The target is the ribbon-helix-helix domain antitoxin of a Corynebacterium toxin-antitoxin system.

Target sequence: MPRKSVPLRIDPAVYNAIAAWANQEMRSVNAQIEVMLRENLRKAGRLPKDTGEIPKRGRPKNPKSQT

Starting antibody Fv, numbered sequentially along each chain: VH: EVKLVESGGGLVKPGGSLKLSCTASGIIFRLNGMSWVRQIPEKRLEWVASIRYDGAINYPDSVKGRFTISRDNVRNILYLQMSSLRSEDTALYYCARGIIPDYWGQGTLVTVSS VL: DIVMTQAAFSNPVTLGTSASISCRSTKSLVDSEGNTHLYWYLQKPGQSPQLLIYQATNLQSGVPDRFSSSGSGTDFTLRISRVEAEDVGVYYCAQLVEAPMTFGGGTKLEIK

Structure prediction before any mutation:
């Protein structure tokens, strides 16, 4: 199922906080927003069980973390 | 206010084991990646483990196979199980928020000595 | 592993003047998207490290704008304008362009 695009207009201070958090997590801003939205939907009992995984960006990983 | 409190440090002989805990409050714990970073007194900082919000785990070669990071998203506790401890593991161990640490606890001292 | 190199001491500074702290990496910290994964931390005496600068140029929330960072791929400088007594401590640079995350050895800022 293709990803939906929704343009957002949000307070710049809110955007900056999201972007800083995304950086701290090594996630894209888009992935960060979706993680936050899914958590709020889950808490509200509105997250469908069959939602897919959040796409990963090409950020560096440590392949040596495996046992 | 964000608060990270480490515990479980102490004196242990080489080859021994310890389990560190970090209790988190003031954050939505399950959405945050978490890290352990250690500091040998008056020496550089060394990252030792990270765990992402989705459970993905990373270790440097220096501790891989000996240390295990885990998290309890219900109780908001981060753990570091350390085994096969060596004298070079002696350090102050910090719990930190993020894969890139932005908030650090006070640290818990681990001393590995005969 | 990427090695981060810093001098152990800065030149002592007079309060209200500028200080500079250098950091060098053995490999470029710029990722394939053009983002630079260089971070600066301050550890004040008796305290835990605190993040000052993320992604090379961005001030962490709550950090005064007298702190700034500049540099290119492998050479970076943290600049403190109008140094205050509370700026005393050890400054660390760090990278996570590739694992493992690595820190410089720290540079101690001293006030004359």
């Amino acid at each position: 199922m293709p990803r939906k695009s929704v343009p957002l207009r949000i307070d710049p201070a809110v955007y900056n906080a999201i972007a800083a958090w995304a950086n701290q997590e090594m996630r894209s801003v888009n992935a960060q927003i979706e993680v936050m939205l899914r958590e709020n939907l889950r808490k509200a009992g509105r997250l469908p069980k069959d939602t897919g995984e959040i796409p990963k960006r090409g950020r560096p990983k440590n392949p040596k973390s495996q046992t | 206010e964000v608060k990270l409190v480490e515990s479980g440090g102490g004196l242990v002989k080489p080859g021994g084991s310890l389990k560190l805990s970090c209790t988190a409050s003031g954050i939505i714990f399950r959405l945050n990646g978490m890290s352990w970073v250690r500091q040998i007194p008056e020496k550089r900082l060394e990252w030792v483990a990270s765990i992402r919000y989705d459970g993905a785990i990373n270790y440097p070669d220096s501790v891989k196979g000996r240390f295990t990071i885990s998290r309890d998203n219900v109780r908001n506790i981060l753990y570091l199980q350390m085994s096969s401890l060596r004298s070079e593991d002696t350090a102050l161990y910090y719990c930190a928020r993020g894969i890139i640490p932005d908030y650090w606890g006070q640290g818990t001292l681990v001393t590995v000595s005969s | 592993d990427i090695v981060m190199t810093q001098a152990a001491f800065s030149n002592p500074v007079t309060l209200g003047t500028s200080a500079s702290i250098s950091c060098r990496s053995t490999k470029s910290l710029v990722d394939s998207e053009g983002n630079t994964h260089l971070y600066w931390y301050l550890q004040k005496p008796g305290q835990s490290p605190q993040l000052l600068i993320y992604q090379a140029t961005n001030l962490q929330s709550g950090v005064p704008d007298r702190f700034s960072s500049s540099g290119s791929g492998t050479d970076f400088t943290l600049r403190i304008s109008r140094v205050e007594a509370e700026d005393v401590g050890v400054y660390y640079c760090a990278q996570l362009v590739e694992a493992p995350m690595t820190f410089g050895g720290g540079t101690k800022l001293e006030i004359k």

All structures and binding outcomes here come from computed models of the interface, and none has been tested by experiment.

## Step 1: heavy N32F

The predicted affinity of the heavy N32F variant is about the same as that of the starting design. In CDR-H1, N32 lies against target W21 and hydrogen-bonds to it. Phenylalanine keeps the contact without the bond, which suggests that the bond is dispensable or that the ring compensates for it. The starting design remains the incumbent.

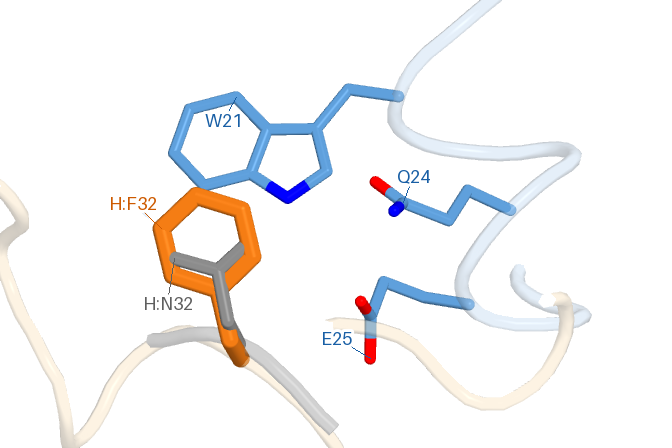
Heavy N32F, with the old side chain in gray, the new one in orange, and target W21, Q24 and E25 in blue. Each close-up shows one of several predicted models, with close polar atoms joined by dashes; the description keeps to bonds found in a majority of the models.

## Step 2: heavy L31G + heavy G98K

The binder bearing heavy L31G + heavy G98K is predicted to underperform the incumbent. L31, in CDR-H1, rests against target W21, V35 and E39, while G98, in CDR-H3, only grazes target Q24 and E25. The variant cannot be placed reliably on the target, so its contacts offer no explanation, and neither substitution can be blamed alone.

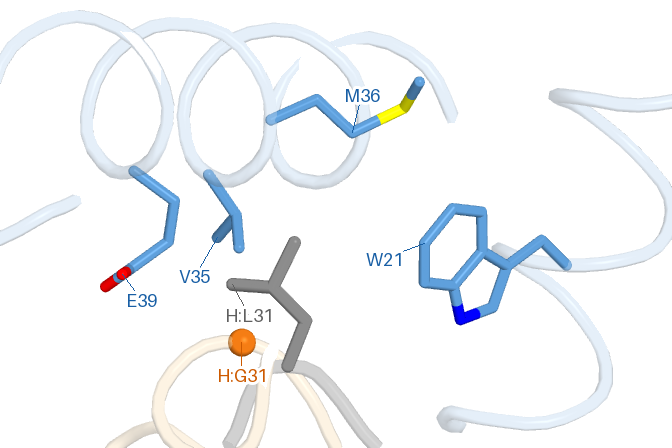
Heavy L31G with target W21, V35, M36 and E39.

## Step 3: heavy R52Y

Against the target, the heavy R52Y variant is predicted to perform better than the incumbent. In CDR-H2, R52 hydrogen-bonds to the backbone of target E25, whereas tyrosine lies against target R59. Elsewhere, heavy D54 gains a salt bridge to that arginine, light E98 meets target P63, and light A99 forms a backbone hydrogen bond with target K61. Replacing a positive charge with a ring plausibly lets this basic stretch of the target approach. The variant becomes the incumbent.

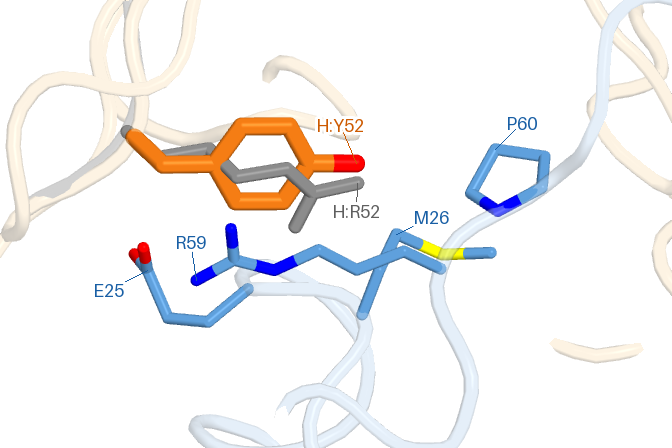
Heavy R52Y with target E25, M26, R59 and P60.

## Step 4: heavy G98K + light V97L

Heavy G98K + light V97L is expected to weaken binding. Where glycine made little contact, lysine presses against target W21, Q24 and E25 and hydrogen-bonds to Q24. Light position 97, in CDR-L3, stays at the margin of the interface. Heavy L31 reaches target M36 and light Q60 bonds to target Q24, but heavy N32 loses its bond to target W21. The lysine may crowd this helix, although its effect is not isolated. Both substitutions are dropped.

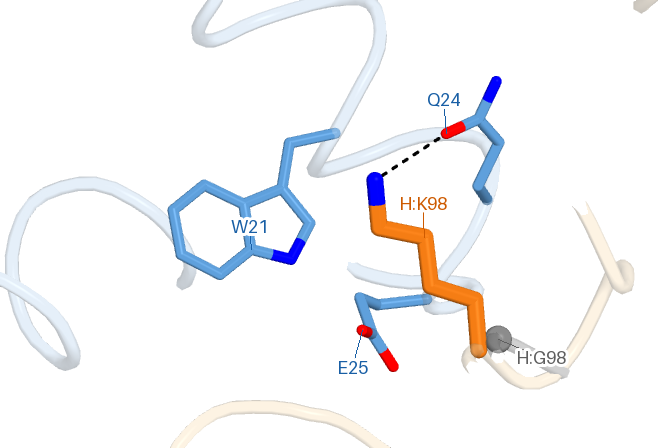
Heavy G98K with target W21, Q24 and E25.

## Step 5: heavy L31K

Heavy L31K registers as a large predicted regression from the incumbent. Lysine still touches target V35 and E39, but gives up leucine's contact with target W21 and the backbone hydrogen bond to target R27. Heavy R30 also parts from target E39. Despite the nearby glutamate, this largely nonpolar patch appears ill suited to a charged side chain.

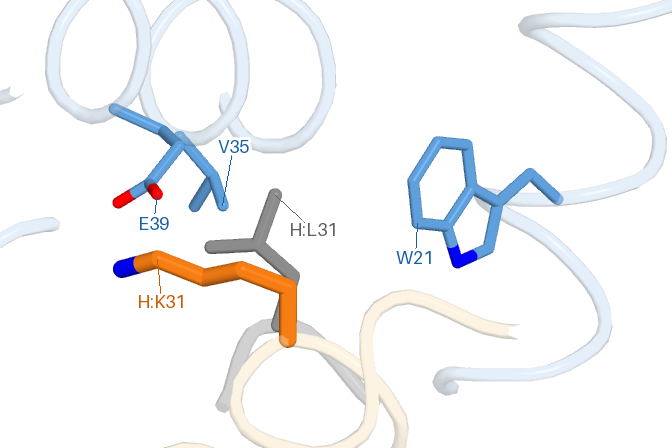
Heavy L31K with target W21, V35 and E39.

## Step 6: heavy D54Y + light A99V

With heavy D54Y + light A99V, predicted binding suffers. In CDR-H2, tyrosine trades the aspartate's salt bridge to target R59 for contact with target K56. In CDR-L3, valine keeps alanine's interactions with target K61 and N62 and adds P60, while light V97 and E98 also engage K61. The lost charge pair may outweigh these gains, but the two substitutions are not separated here. Neither is kept.

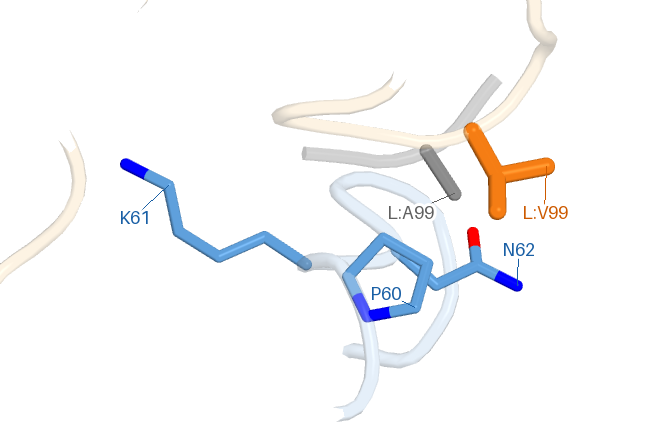
Light A99V with target P60, K61 and N62.

## Step 7: heavy L31H

The modelled affinity of the heavy L31H variant is far lower than the incumbent's. Histidine retains the backbone bond to target R27 and adds a hydrogen bond to target E39, yet loses the contacts with target W21 and V35. Heavy R30 again leaves target E39. A new polar bond seems a poor exchange for leucine's hydrophobic contacts.

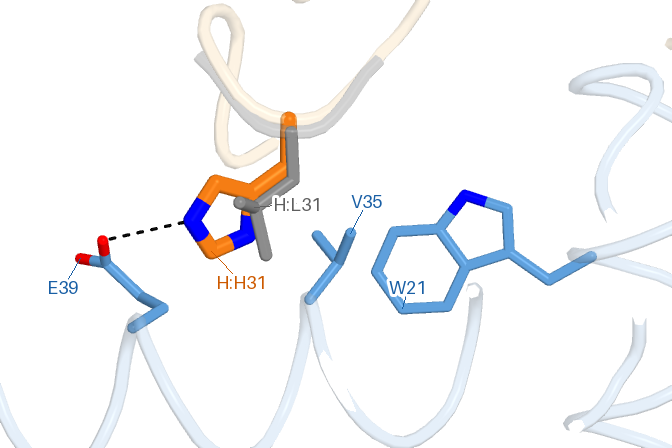
Heavy L31H with target W21, V35 and E39.

## Step 8: light L96I

The binder bearing light L96I underperforms the incumbent in the prediction. Both isomers sit against target M26 and P60 from CDR-L3, and heavy I100 even gains a contact with target N23. The contacts do not account for the decline, and leucine stays.

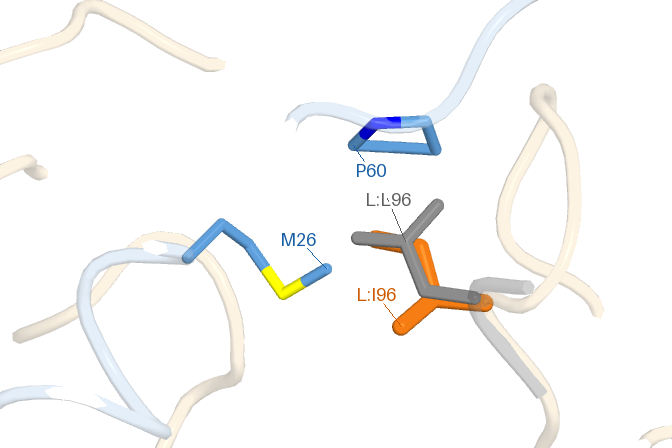
Light L96I with target M26 and P60.

## Step 9: heavy N32Q + heavy I100P

Against the target, the heavy N32Q + heavy I100P variant is computed to perform far worse than the incumbent. Beforehand, N32 bonds to target W21, and I100, in CDR-H3, touches target M26 and pairs its backbone with that of target Q24. The variant yields no trustworthy bound structure. Proline lacks an amide hydrogen and restricts the backbone, so it could disrupt that pairing, but the glutamine may also contribute.

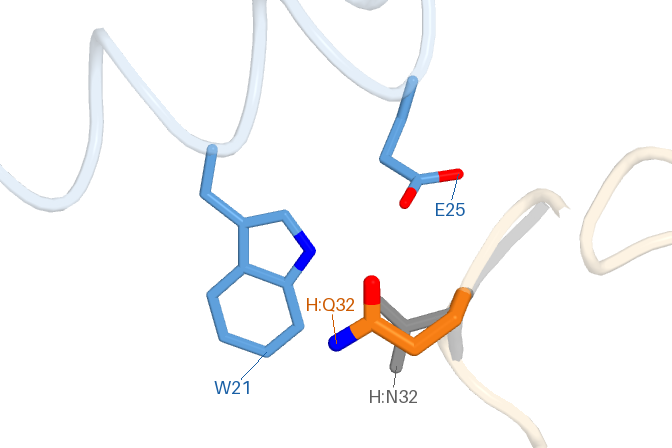
Heavy N32Q with target W21 and E25.

## Step 10: heavy Y52G

Heavy Y52G is expected to weaken binding greatly. Glycine scarcely reaches target R59, against which the tyrosine ring rests. This suggests that the gain in step 3 depends on what tyrosine supplies, beyond the removal of a positive charge.

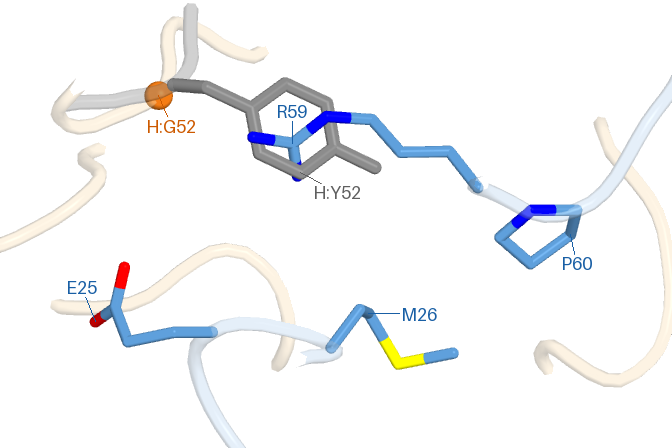
Heavy Y52G with target E25, M26, R59 and P60.

## Step 11: heavy Y52E

Heavy Y52E marks a predicted regression from the incumbent. Glutamate maintains contact with target R59 and forms salt bridges with both it and target K56, but heavy D54 loses its own bridge to R59. The neighboring acids may compete for one arginine, and a complementary charge apparently cannot replace the ring.

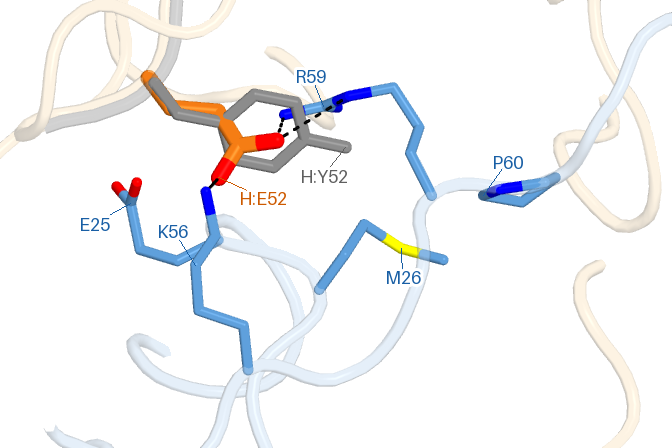
Heavy Y52E with target E25, M26, K56, R59 and P60.

## Step 12: heavy D54N

In the case of heavy D54N, modelled binding suffers. Asparagine is close to aspartate in size but neutral, so the salt bridge to target R59 disappears, leaving only a glancing contact with target K56. This single substitution points to the value of the negative charge more clearly than step 6 does.

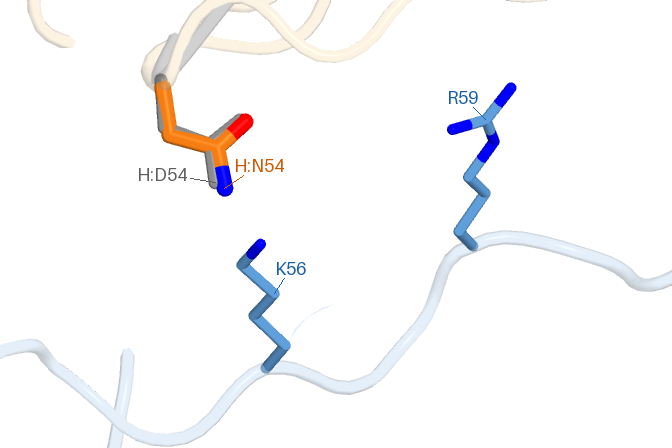
Heavy D54N with target K56 and R59.

## Step 13: heavy Y52V

The computed affinity of the heavy Y52V variant is lower than the incumbent's. Valine still meets target R59, but neighboring heavy Y53 loses contact with target R27. Taken with arginine, glycine and glutamate, the result suggests that this position benefits from a broad, uncharged ring. Tyrosine is retained.

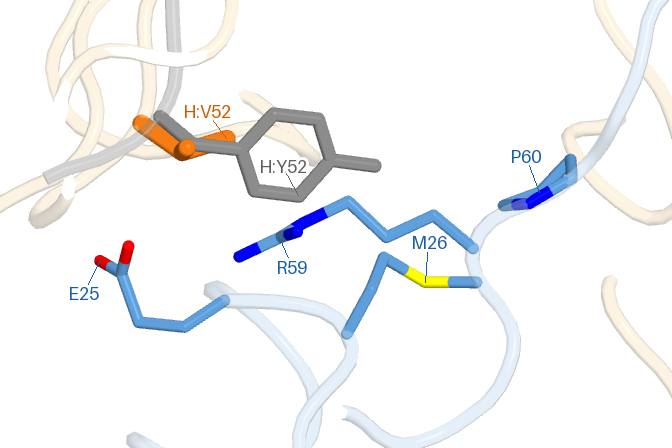
Heavy Y52V with target E25, M26, R59 and P60.

## Step 14: heavy L31I

The binder bearing heavy L31I is predicted to outperform the incumbent. Isoleucine preserves the contacts with target W21, V35 and E39 and the backbone bond to target R27, and also reaches target M36. Its branching probably fits this nonpolar patch more closely. Heavy R30 leaves target E39 here too, so that loss alone is unlikely to explain steps 5 and 7. Heavy L31I joins heavy R52Y in the incumbent.

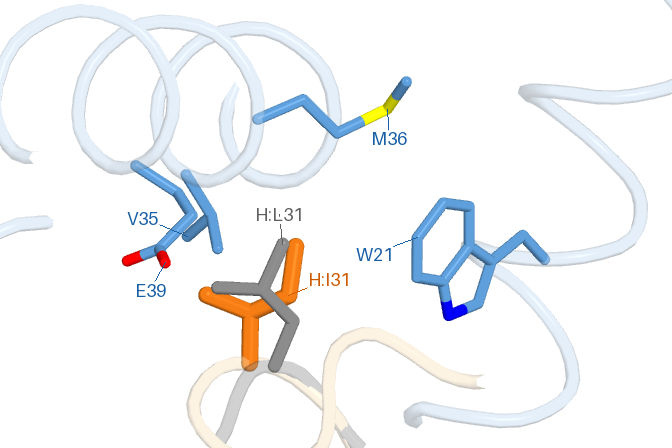
Heavy L31I with target W21, V35, M36 and E39.

## Step 15: heavy Y53H + light A99W

Against the target, the heavy Y53H + light A99W variant is modelled to perform better than the incumbent. In CDR-H2, histidine exchanges tyrosine's contact with target V35 for packing and a hydrogen bond with target R27. Tryptophan keeps alanine's interactions with target K61 and N62, and also lies against target P60 and bonds to its backbone. Light H37 gains contact with target M26. Either substitution or both may be responsible, and both are carried forward.

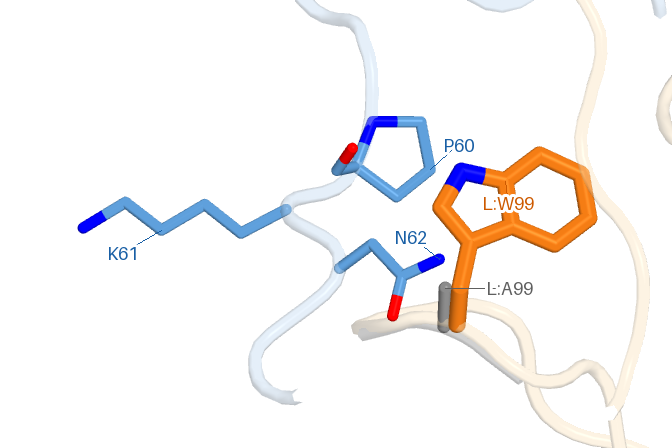
Light A99W with target P60, K61 and N62.

## Step 16: light Y54Q

Light Y54Q is expected to leave binding about as it is. The framework tyrosine leans on target A20 and N23, whereas glutamine hydrogen-bonds to the backbone of A20. One interaction seems to offset the other, and the incumbent stands.

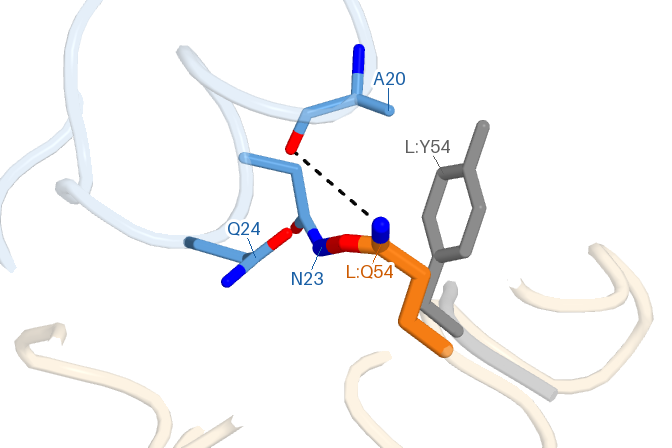
Light Y54Q with target A20, N23 and Q24.

## The resulting design

The best design carries heavy L31I + heavy R52Y + heavy Y53H + light A99W. It is predicted to bind far better than the starting design, and its interface is modelled with confidence.

Final sequence: VH: EVKLVESGGGLVKPGGSLKLSCTASGIIFRINGMSWVRQIPEKRLEWVASIYHDGAINYPDSVKGRFTISRDNVRNILYLQMSSLRSEDTALYYCARGIIPDYWGQGTLVTVSS VL: DIVMTQAAFSNPVTLGTSASISCRSTKSLVDSEGNTHLYWYLQKPGQSPQLLIYQATNLQSGVPDRFSSSGSGTDFTLRISRVEAEDVGVYYCAQLVEWPMTFGGGTKLEIK

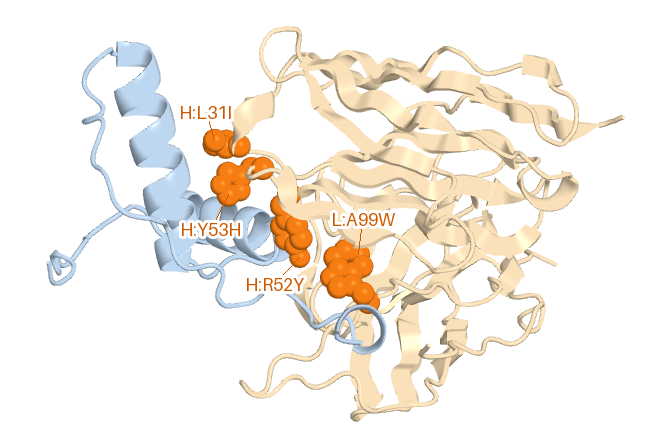
The final complex, with the target in pale blue, the binder in pale orange, and the substituted side chains as orange spheres.

## What the target wants

At the target's helices, the predictions favor a branched aliphatic residue at heavy 31, preferably isoleucine, against target W21, V35 and M36. Heavy I99 and I100 hold target Q24 through backbone hydrogen bonds, which appear worth preserving.

Along the target's basic loop, they favor tyrosine at heavy 52 and a negative charge at heavy 54, both facing target R59, with leucine at light 96 against target M26 and P60. Histidine at heavy 53 and tryptophan at light 99 are favored as a pair. Heavy 32 tolerates phenylalanine and light 54 tolerates glutamine, without gain.

The predictions disfavor polar or charged residues at heavy 31, small or charged ones at heavy 52, a neutral heavy 54, and isoleucine at light 96. Lysine at heavy 98 and proline at heavy 100 also warrant caution, although each appears only alongside another substitution.